Substitutions in an antibody Fv against an anti-anti-sigma factor

Target, the anti-anti-sigma factor from Micromonosporaceae: MDQGGSAPVFAASAQLDGDHLHVVVHGEVDMATADTMLQTALREPAQRLTLDLRTVSFFDSAAIHAVVQLARRFPGTLTVLPSRQVRRVLEIAGLAGQDWLDRG

Starting Fv, with heavy (HC) and light (LC) chains each numbered sequentially: VH: EVQLVQSGAEVKKPGASVKVSCKASGYTFTDYFYHWVRQAPGQGLEWIGGIDAEDGETYYRRKFQGRVTMTADTSTSTVYMELSSLRSEDTAVYYCARDLQENSPLGSTPAYWGQGTLVTVSS VL: DVQVTQSPSSLSASVGDRVTITCRSSQSTYDIEDLSFMSWYLHKPGKAPQLLIYDDLFRASGVPDRFSGSGSGTDFTLTISSLQPEDFATYYCLQDTRSLYTFGQGTKVEIK

A model of the two together, with the target as the first chain:
């Protein structure tokens, strides 16, 4: 297994399945990339959103702010799939109990 | 169909109290947070406070602490704001407003507004 | 208390002009313990305020796409890309948190 590989490249992609948008995010979400994640989730109209962050390796306050914007945009219809790092950061922010945070 | 209908205009003397009502209809009253905002003549909008209709928890701007009381009556789907020890500078149009989305720990923003209630304080 | 400074206090513009209004907050929206958001309102005499933009950048239902919000941290901007006659009004920003809300002082937009 390669433990010394290149830093993950940020990427965000979306696929609409009916009225359910699936957004997959890789790499680091920070001040430089959080808006791209947000806009990717908003590009297409959808009634439900799954935000897949299971391969996100870095997640800061700008990323948290963007996820909360999505939670308020998709009330009751957001699901976030966290990586271990994302879950830990959300715990520090006091957001681990949110209905939209998948427990695994 | 969201409607917020406020009580009528009031004229009060300094030192009195006023209680303004805001009756909600068209949705589940207890699912939302409600705001009270005022505008004095020639002035901007000023947030006074708010109330969570589910549990009655209130939040007041420090300036109004001790003079304002907000309540919610679930049986009539009505929120109230009472302002005591009135002064001439309390002359304003008072608005109630409901949050855009259902109440959550994340909060929301006032989106649906009542028509306003003029309160005039004069001796 | 959070303080929100809005500028300019007034402006005059022609139909078709691009108009920008700014708000600066004494507290960053990225404070991890108290996340906060900026919204924008239009207010005309004798009418209730109207929500234009919520959560920094989202247009409220029915709001024309000439209105947009931008910014982050402490600095936020409302942009009207092509001013229309019905856009004569006073505009307010509102910084919200879970428990406290603070309006900017307002910007009166006068159409020539």
């Amino acid at each position: 297994m390669d433990q010394g590989g290149s830093a993950p490249v940020f990427a965000a992609s979306a696929q609409l399945d009916g009225d359910h948008l699936h957004v997959v995010v890789h790499g680091e979400v920070d001040m430089a990339t959080a808006d791209t994640m947000l806009q990717t989730a908003l590009r297409e109209p959808a009634q439900r959103l799954t935000l897949d962050l299971r391969t996100v390796s870095f997640f800061d306050s700008a990323a948290i702010h963007a996820v909360v914007q999505l939670a308020r945009r998709f009330p009751g219809t957001l699901t976030v799939l966290p990586s271990r790092q994302v879950r830990r950061v959300l715990e520090i922010a006091g957001l681990a109990g949110q209905d939209w945070l998948d427990r695994g | 169909e969201v409607q917020l209908v406020q009580s009528g205009a009031e004229v009060k003397k300094p030192g009195a109290s006023v209680k303004v009502s805001c009756k909600a209809s068209g949705y589940t009253f207890t699912d939302y947070f409600y705001h009270w905002v005022r505008q004095a003549p020639g002035q901007g909008l000023e947030w006074i406070g708010g109330i969570d209709a589910e549990d009655g928890e209130t939040y007041y701007r420090r300036k109004f602490q001790g003079r304002v009381t907000m309540t919610a009556d679930t049986s009539t789907s009505t929120v109230y704001m009472e302002l005591s020890s009135l002064r001439s500078e309390d002359t304003a149009v008072y608005y109630c407003a409901r949050d855009l989305q259902e109440n959550s720990p994340l909060g929301s923003t006032p989106a649906y507004w009542g028509q306003g209630t003029l309160v005039t304080v004069s001796s | 208390d959070v303080q929100v400074t809005q500028s300019p206090s007034s402006l005059s513009a022609s139909v078709g002009d691009r108009v920008t209004i700014t708000c600066r907050s004494s507290q960053s929206t990225y404070d991890i313990e108290d996340l906060s958001f900026m919204s924008w309102y239009l207010h005309k005499p004798g009418k209730a305020p109207q929500l234009l933009i919520y959560d920094d950048l989202f247009r409220a239902s029915g709001v024309p796409d000439r209105f947009s919000g931008s910014g982050s941290g402490t600095d936020f901007t409302l942009t009207i890309s092509s001013l229309q006659p019905e856009d004569f009004a006073t505009y307010y920003c509102l910084q919200d948190t879970r428990s406290l809300y603070t309006f900017g002082q307002g910007t009166k937009v006068e159409i020539k």

Every structure described here, like every gain or loss, is a computational estimate rather than a measurement.

Trial 1. What does LC F37T, in CDR-L1, do to the starting design, the first parent?

Result: The variant ranks far worse and is set aside. In the parent, LC Phe37 lies against a helical stretch of the target, touching His65, Val68, Gln69 and Arg72. With threonine, no reliable binding pose emerges. A small polar side chain probably cannot cover the surface that the ring spans.

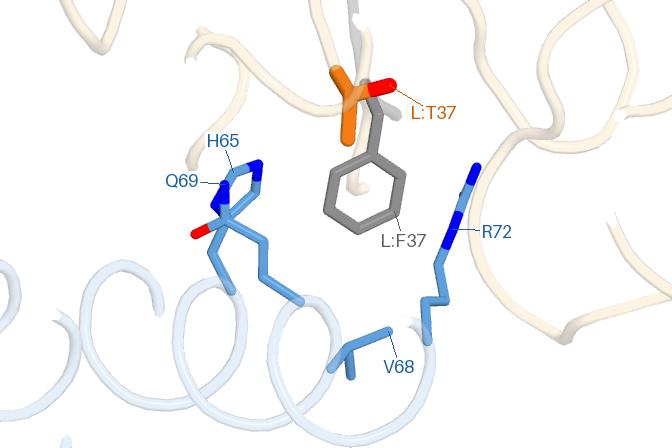
LC F37T near target His65, Val68, Gln69 and Arg72, with the old side chain gray, the new one orange and target residues blue. Throughout, dashed lines are the polar contacts of just the one model drawn; a bond that most other predictions lack is treated as absent in the text.

Trial 2. How does the pair HC L106Q + LC L35W, in CDR-H3 and CDR-L1, fare?

Result: By the model, it is much less likely to bind, so both leucines stay. HC Leu106 contacts target Val68, Arg72 and Gln98, and its backbone hydrogen-bonds to Arg72. LC Leu35 rests on target His65 and Val68. The variant cannot be placed with confidence. Added polarity at one site or added bulk at the other could spoil this packing, and the trial does not separate them.

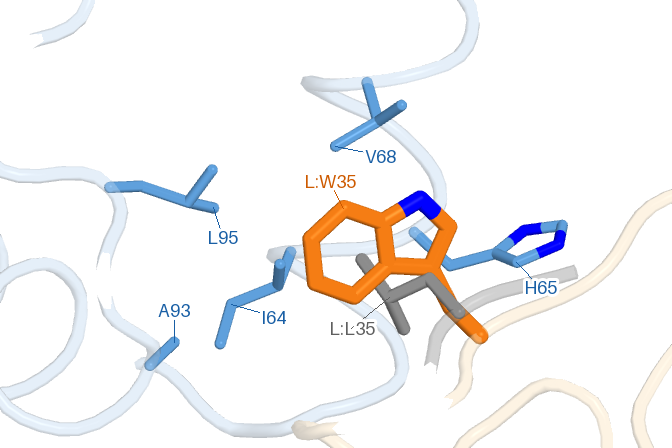
LC L35W with target Ile64, His65, Val68, Ala93 and Leu95.

Trial 3. What follows from LC S36Q, in CDR-L1?

Result: This design ranks worse, and the parent stands. LC Ser36 hydrogen-bonds to target His65 through its backbone, while the glutamine variant has an uncertain pose. Glutamine offers the same backbone groups, so that contact alone does not explain the drop. A short side chain may suit the loop's shape better.

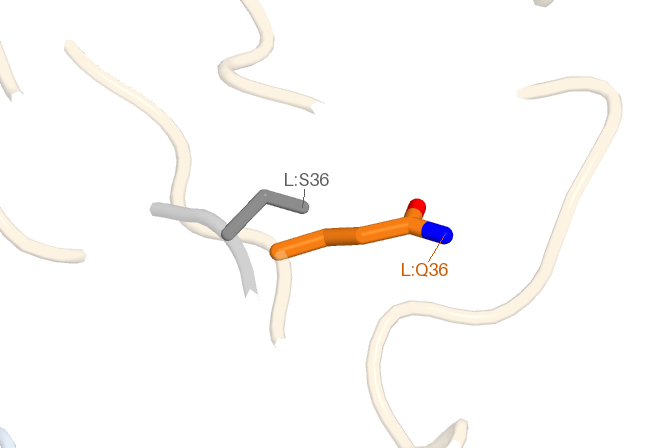
LC S36Q, with no target residue close enough to draw.

Trial 4. Does LC D96S, in CDR-L3, help or hurt?

Result: It ranks better and becomes the parent. LC Asp96 forms a salt bridge with target Arg72, whereas serine has no consistent target contact. LC Leu35 gains packing against target Ile64. Meanwhile, HC Leu106 loses its contact with target Val68 and its backbone bond to Arg72, and LC Asp55 stops packing against that arginine. These changes do not readily explain the gain. Since LC Asp55 also pairs with the arginine's charge, another acid may be unnecessary.

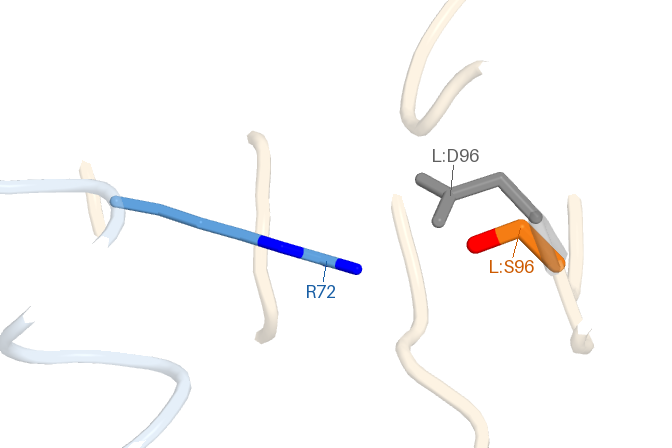
LC D96S beside target Arg72.

Trial 5. What happens with HC Q101F + HC P110A, both in CDR-H3?

Result: The design is expected to be a stronger binder, and both substitutions carry forward. In the parent, HC Gln101 touches target Arg72 and hydrogen-bonds to its backbone. Phenylalanine keeps only the packing, a role that suits a flat ring beside arginine. Neither proline nor alanine at HC 110 makes a lasting target contact. Nearby, HC Ser104 and the HC Gly107 backbone gain hydrogen bonds to target Arg72, and HC Leu106 returns to Val68. LC Tyr30 and LC Ile32 lose packing against target Ser61 and Ile64, respectively. CDR-H3 may be better seated, but neither substitution can take sole credit.

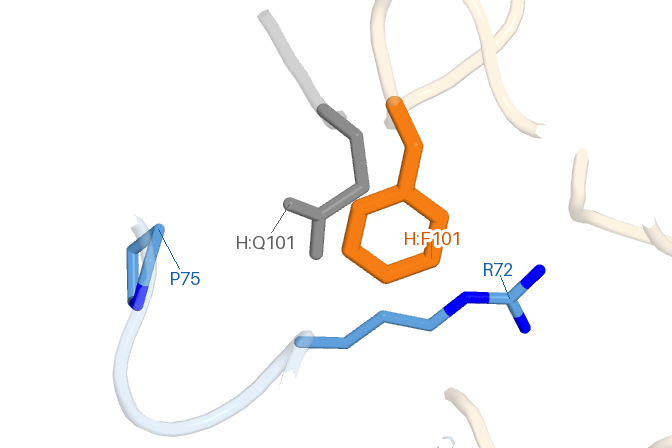
HC Q101F with target Arg72 and Pro75.

Trial 6. How does LC F37L, in CDR-L1, compare with the parent?

Result: A far weaker binder is predicted, so phenylalanine stays. Its ring still spans target His65, Val68, Gln69 and Arg72, while leucine gives no dependable pose. Taken with the threonine result, this suggests that hydrophobicity is not enough and that the ring's breadth and flatness matter.

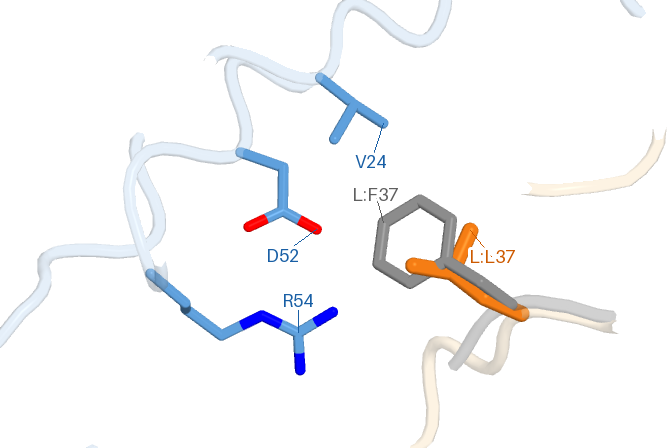
LC F37L, with the parent overlaid on the new pose, near target Val24, Asp52 and Arg54.

Trial 7. What is the effect of HC G107Q, in CDR-H3?

Result: The variant ranks worse and is dropped. Glutamine preserves glycine's backbone hydrogen bond to target Arg72. However, that arginine loses its bond to HC Ser104 and its packing with LC Phe37, and LC Asp56 no longer bonds to target Gln69. Making room for a side chain here may disturb the neighbors even though the position's own contact survives.

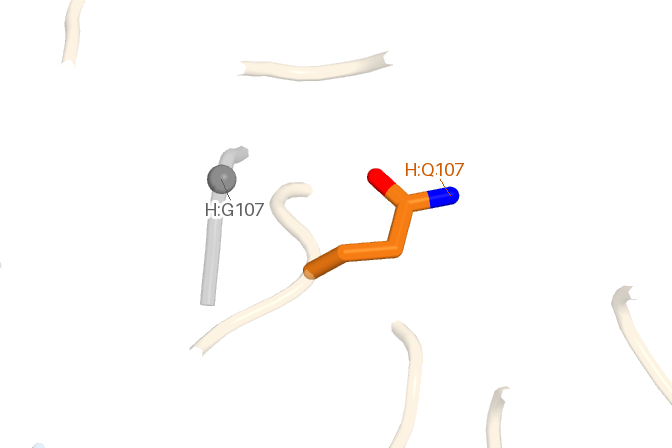
HC G107Q, with the parent overlaid on the new pose and no target residue near enough to show.

Trial 8. Where does LC F58Y, in CDR-L2, rank?

Result: It ranks far worse than the parent, which is retained. LC Phe58 nestles against Leu42, Gln69 and Arg73, all in target helices. Tyrosine adds only a hydroxyl, yet the pose becomes unreliable. The site may lack either room or a hydrogen-bond partner for that group.

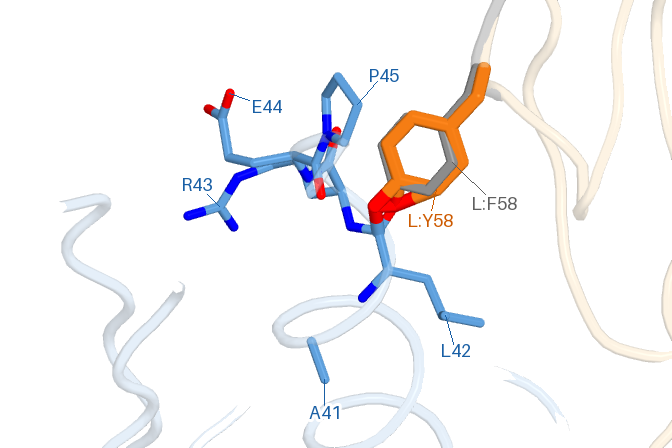
LC F58Y, with the parent overlaid on the new pose, near target Ala41 through Pro45.

Trial 9. How does the design respond to HC F101P, in CDR-H3?

Result: Binding becomes much less likely, by the model, and HC Phe101 is kept. Its ring leans on target Arg72, whereas the proline variant has no well-defined placement. Proline removes the ring and restricts the backbone, and either change could unsettle the loop.

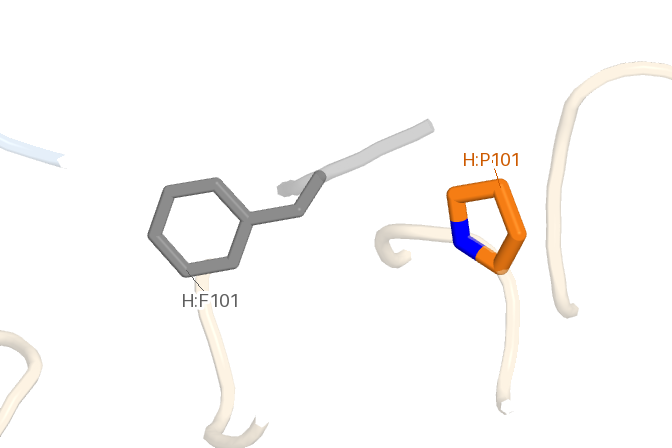
HC F101P, with the parent overlaid on the new pose and no target residue within drawing range.

Trial 10. What comes of LC D55L, in CDR-L2?

Result: The variant is expected to be a far weaker binder and is not adopted. LC Asp55 makes a salt bridge with target Arg72 and a backbone hydrogen bond to target Gln69. Leucine, which cannot pair with a charge, yields no trustworthy pose. Losing the arginine's remaining acidic partner is a plausible cause.

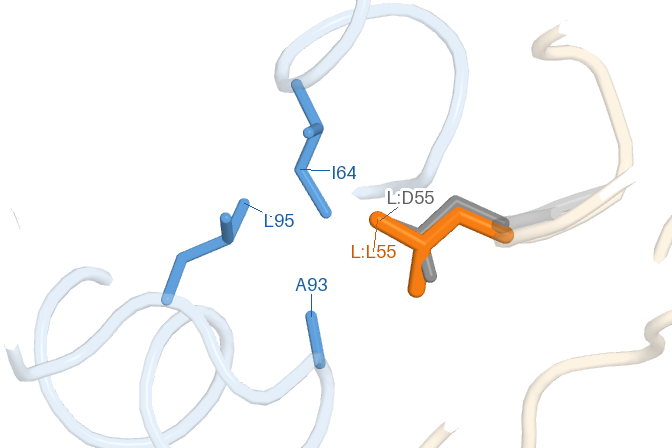
LC D55L, with the parent overlaid on the new pose, near target Ile64, Ala93 and Leu95.

Trial 11. How does LC L35I, in CDR-L1, fare?

Result: The model makes it more likely to bind, and it becomes the parent. Before the substitution, LC Leu35 touches only target Ile64. Isoleucine holds that contact and also reaches target Ser61 and His65. The side chains are equal in size, so branching closer to the backbone probably fits this part of the helix better.

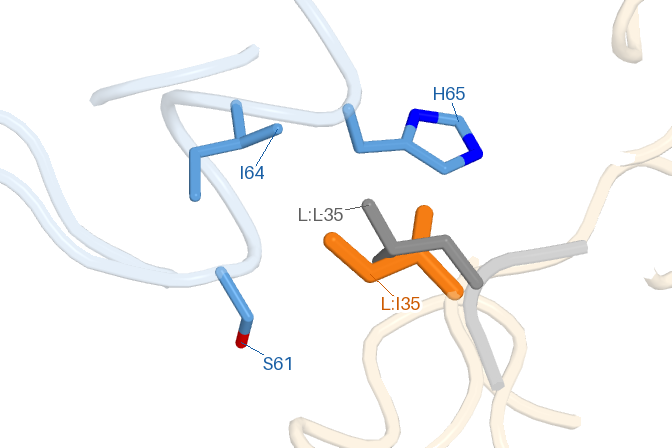
LC L35I with target Ser61, Ile64 and His65.

Trial 12. What does LC Y30W + LC D55Q, in CDR-L1 and CDR-L2, do?

Result: The pair ranks far worse, and neither substitution is kept. LC Tyr30 lies against target Met31, Ala62 and His65, with a backbone hydrogen bond to Ser61, while LC Asp55 engages target Gln69 and Arg72. The variant's pose is unresolved. Loss of the negative charge would agree with the LC D55L result, but the larger ring at LC 30 could also be responsible.

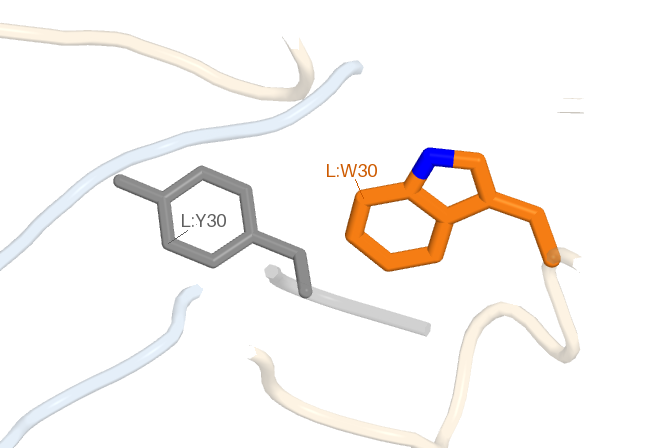
LC Y30W, with the parent overlaid on the new pose and no target residue close enough to draw.

Trial 13. Does LC I35W, in CDR-L1, help or hurt?

Result: Predicted binding is far weaker, so isoleucine remains. Its fit against target Ser61, Ile64 and His65 gives way to an uncertain pose, probably because tryptophan is too bulky. Tryptophan here may therefore have been enough to cause the drop in trial 2, which leaves the effect of HC L106Q unknown.

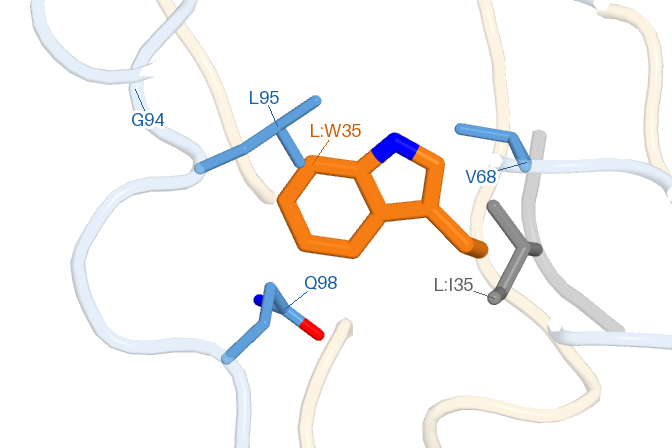
LC I35W, with the parent overlaid on the new pose, near target Val68, Gly94, Leu95 and Gln98.

Trial 14. What happens with LC F58M, in CDR-L2?

Result: The design ranks far worse, leaving the parent in place. LC Phe58 sits against target Leu42, Gln69 and Arg73, but no convincing complex is found with methionine. Although hydrophobic, its flexible chain seems a poor replacement for a rigid, flat ring.

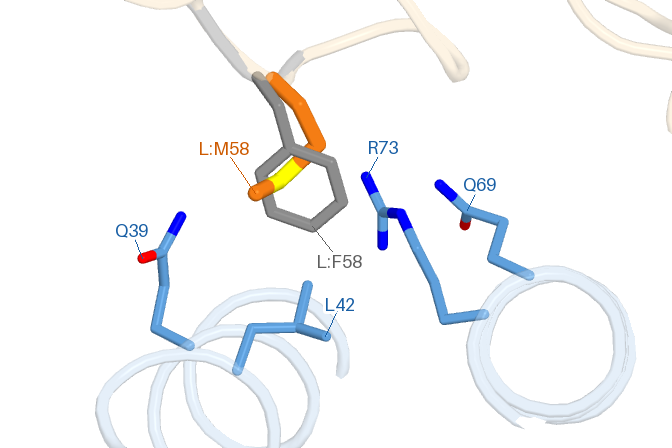
LC F58M, with the parent overlaid on the new pose, near target Gln39, Leu42, Gln69 and Arg73.

Trial 15. How does LC I32T + LC F58H, in CDR-L1 and CDR-L2, compare with the parent?

Result: By the model, it is far less likely to bind, and it is discarded. In the parent, LC Ile32 touches target Ser61, and LC Phe58 covers target Leu42, Gln69 and Arg73. Both replacements are more polar, and the variant has no reliable pose. The other results at LC 58 make histidine a suspect, though the threonine may contribute.

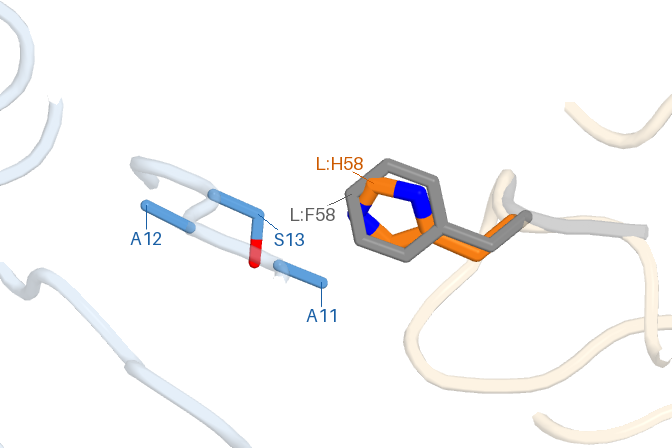
LC F58H, with the parent overlaid on the new pose, near target Ala11, Ala12 and Ser13.

The best design overall comes from trial 11 and carries HC Q101F + HC P110A + LC L35I + LC D96S. It ranks far better than the start, and its interface is predicted with confidence.

Final sequence: VH: EVQLVQSGAEVKKPGASVKVSCKASGYTFTDYFYHWVRQAPGQGLEWIGGIDAEDGETYYRRKFQGRVTMTADTSTSTVYMELSSLRSEDTAVYYCARDLFENSPLGSTAAYWGQGTLVTVSS VL: DVQVTQSPSSLSASVGDRVTITCRSSQSTYDIEDISFMSWYLHKPGKAPQLLIYDDLFRASGVPDRFSGSGSGTDFTLTISSLQPEDFATYYCLQSTRSLYTFGQGTKVEIK

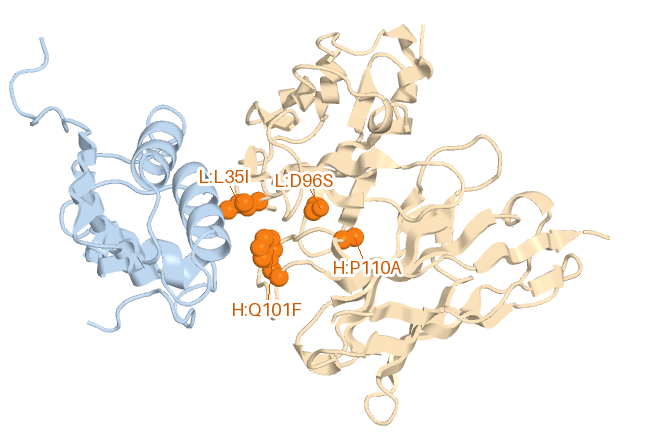
The whole final complex, with the target pale blue, the binder pale orange and side chains that differ from the start as orange spheres.

Against this target, the predictions favor closely fitted packing along the helical face from Ser61 to Arg73. They prefer phenylalanine at LC 37, across that face, and at LC 58, beside target Leu42. At LC 35 they favor compact, branched isoleucine. LC Tyr30 and LC Ile32 extend the contact around target Ser61, though neither is tested alone, and LC Ser36 and LC Asp56 hydrogen-bond to target His65.

Around target Arg72, the favored arrangement combines an acid at LC 55, hydrogen bonds from HC Ser104 and the HC Gly107 backbone, and a ring at HC 101, introduced together with HC Ala110. Serine is preferred to aspartate at LC 96. HC Pro105 and HC Leu106 add nonpolar contact with target Leu95 and Val68, respectively. The predictions argue against replacing LC Phe37 or LC Phe58 even with similar residues, removing the charge at LC 55, placing proline at HC 101, or adding bulk at LC 35, LC 36 or HC 107.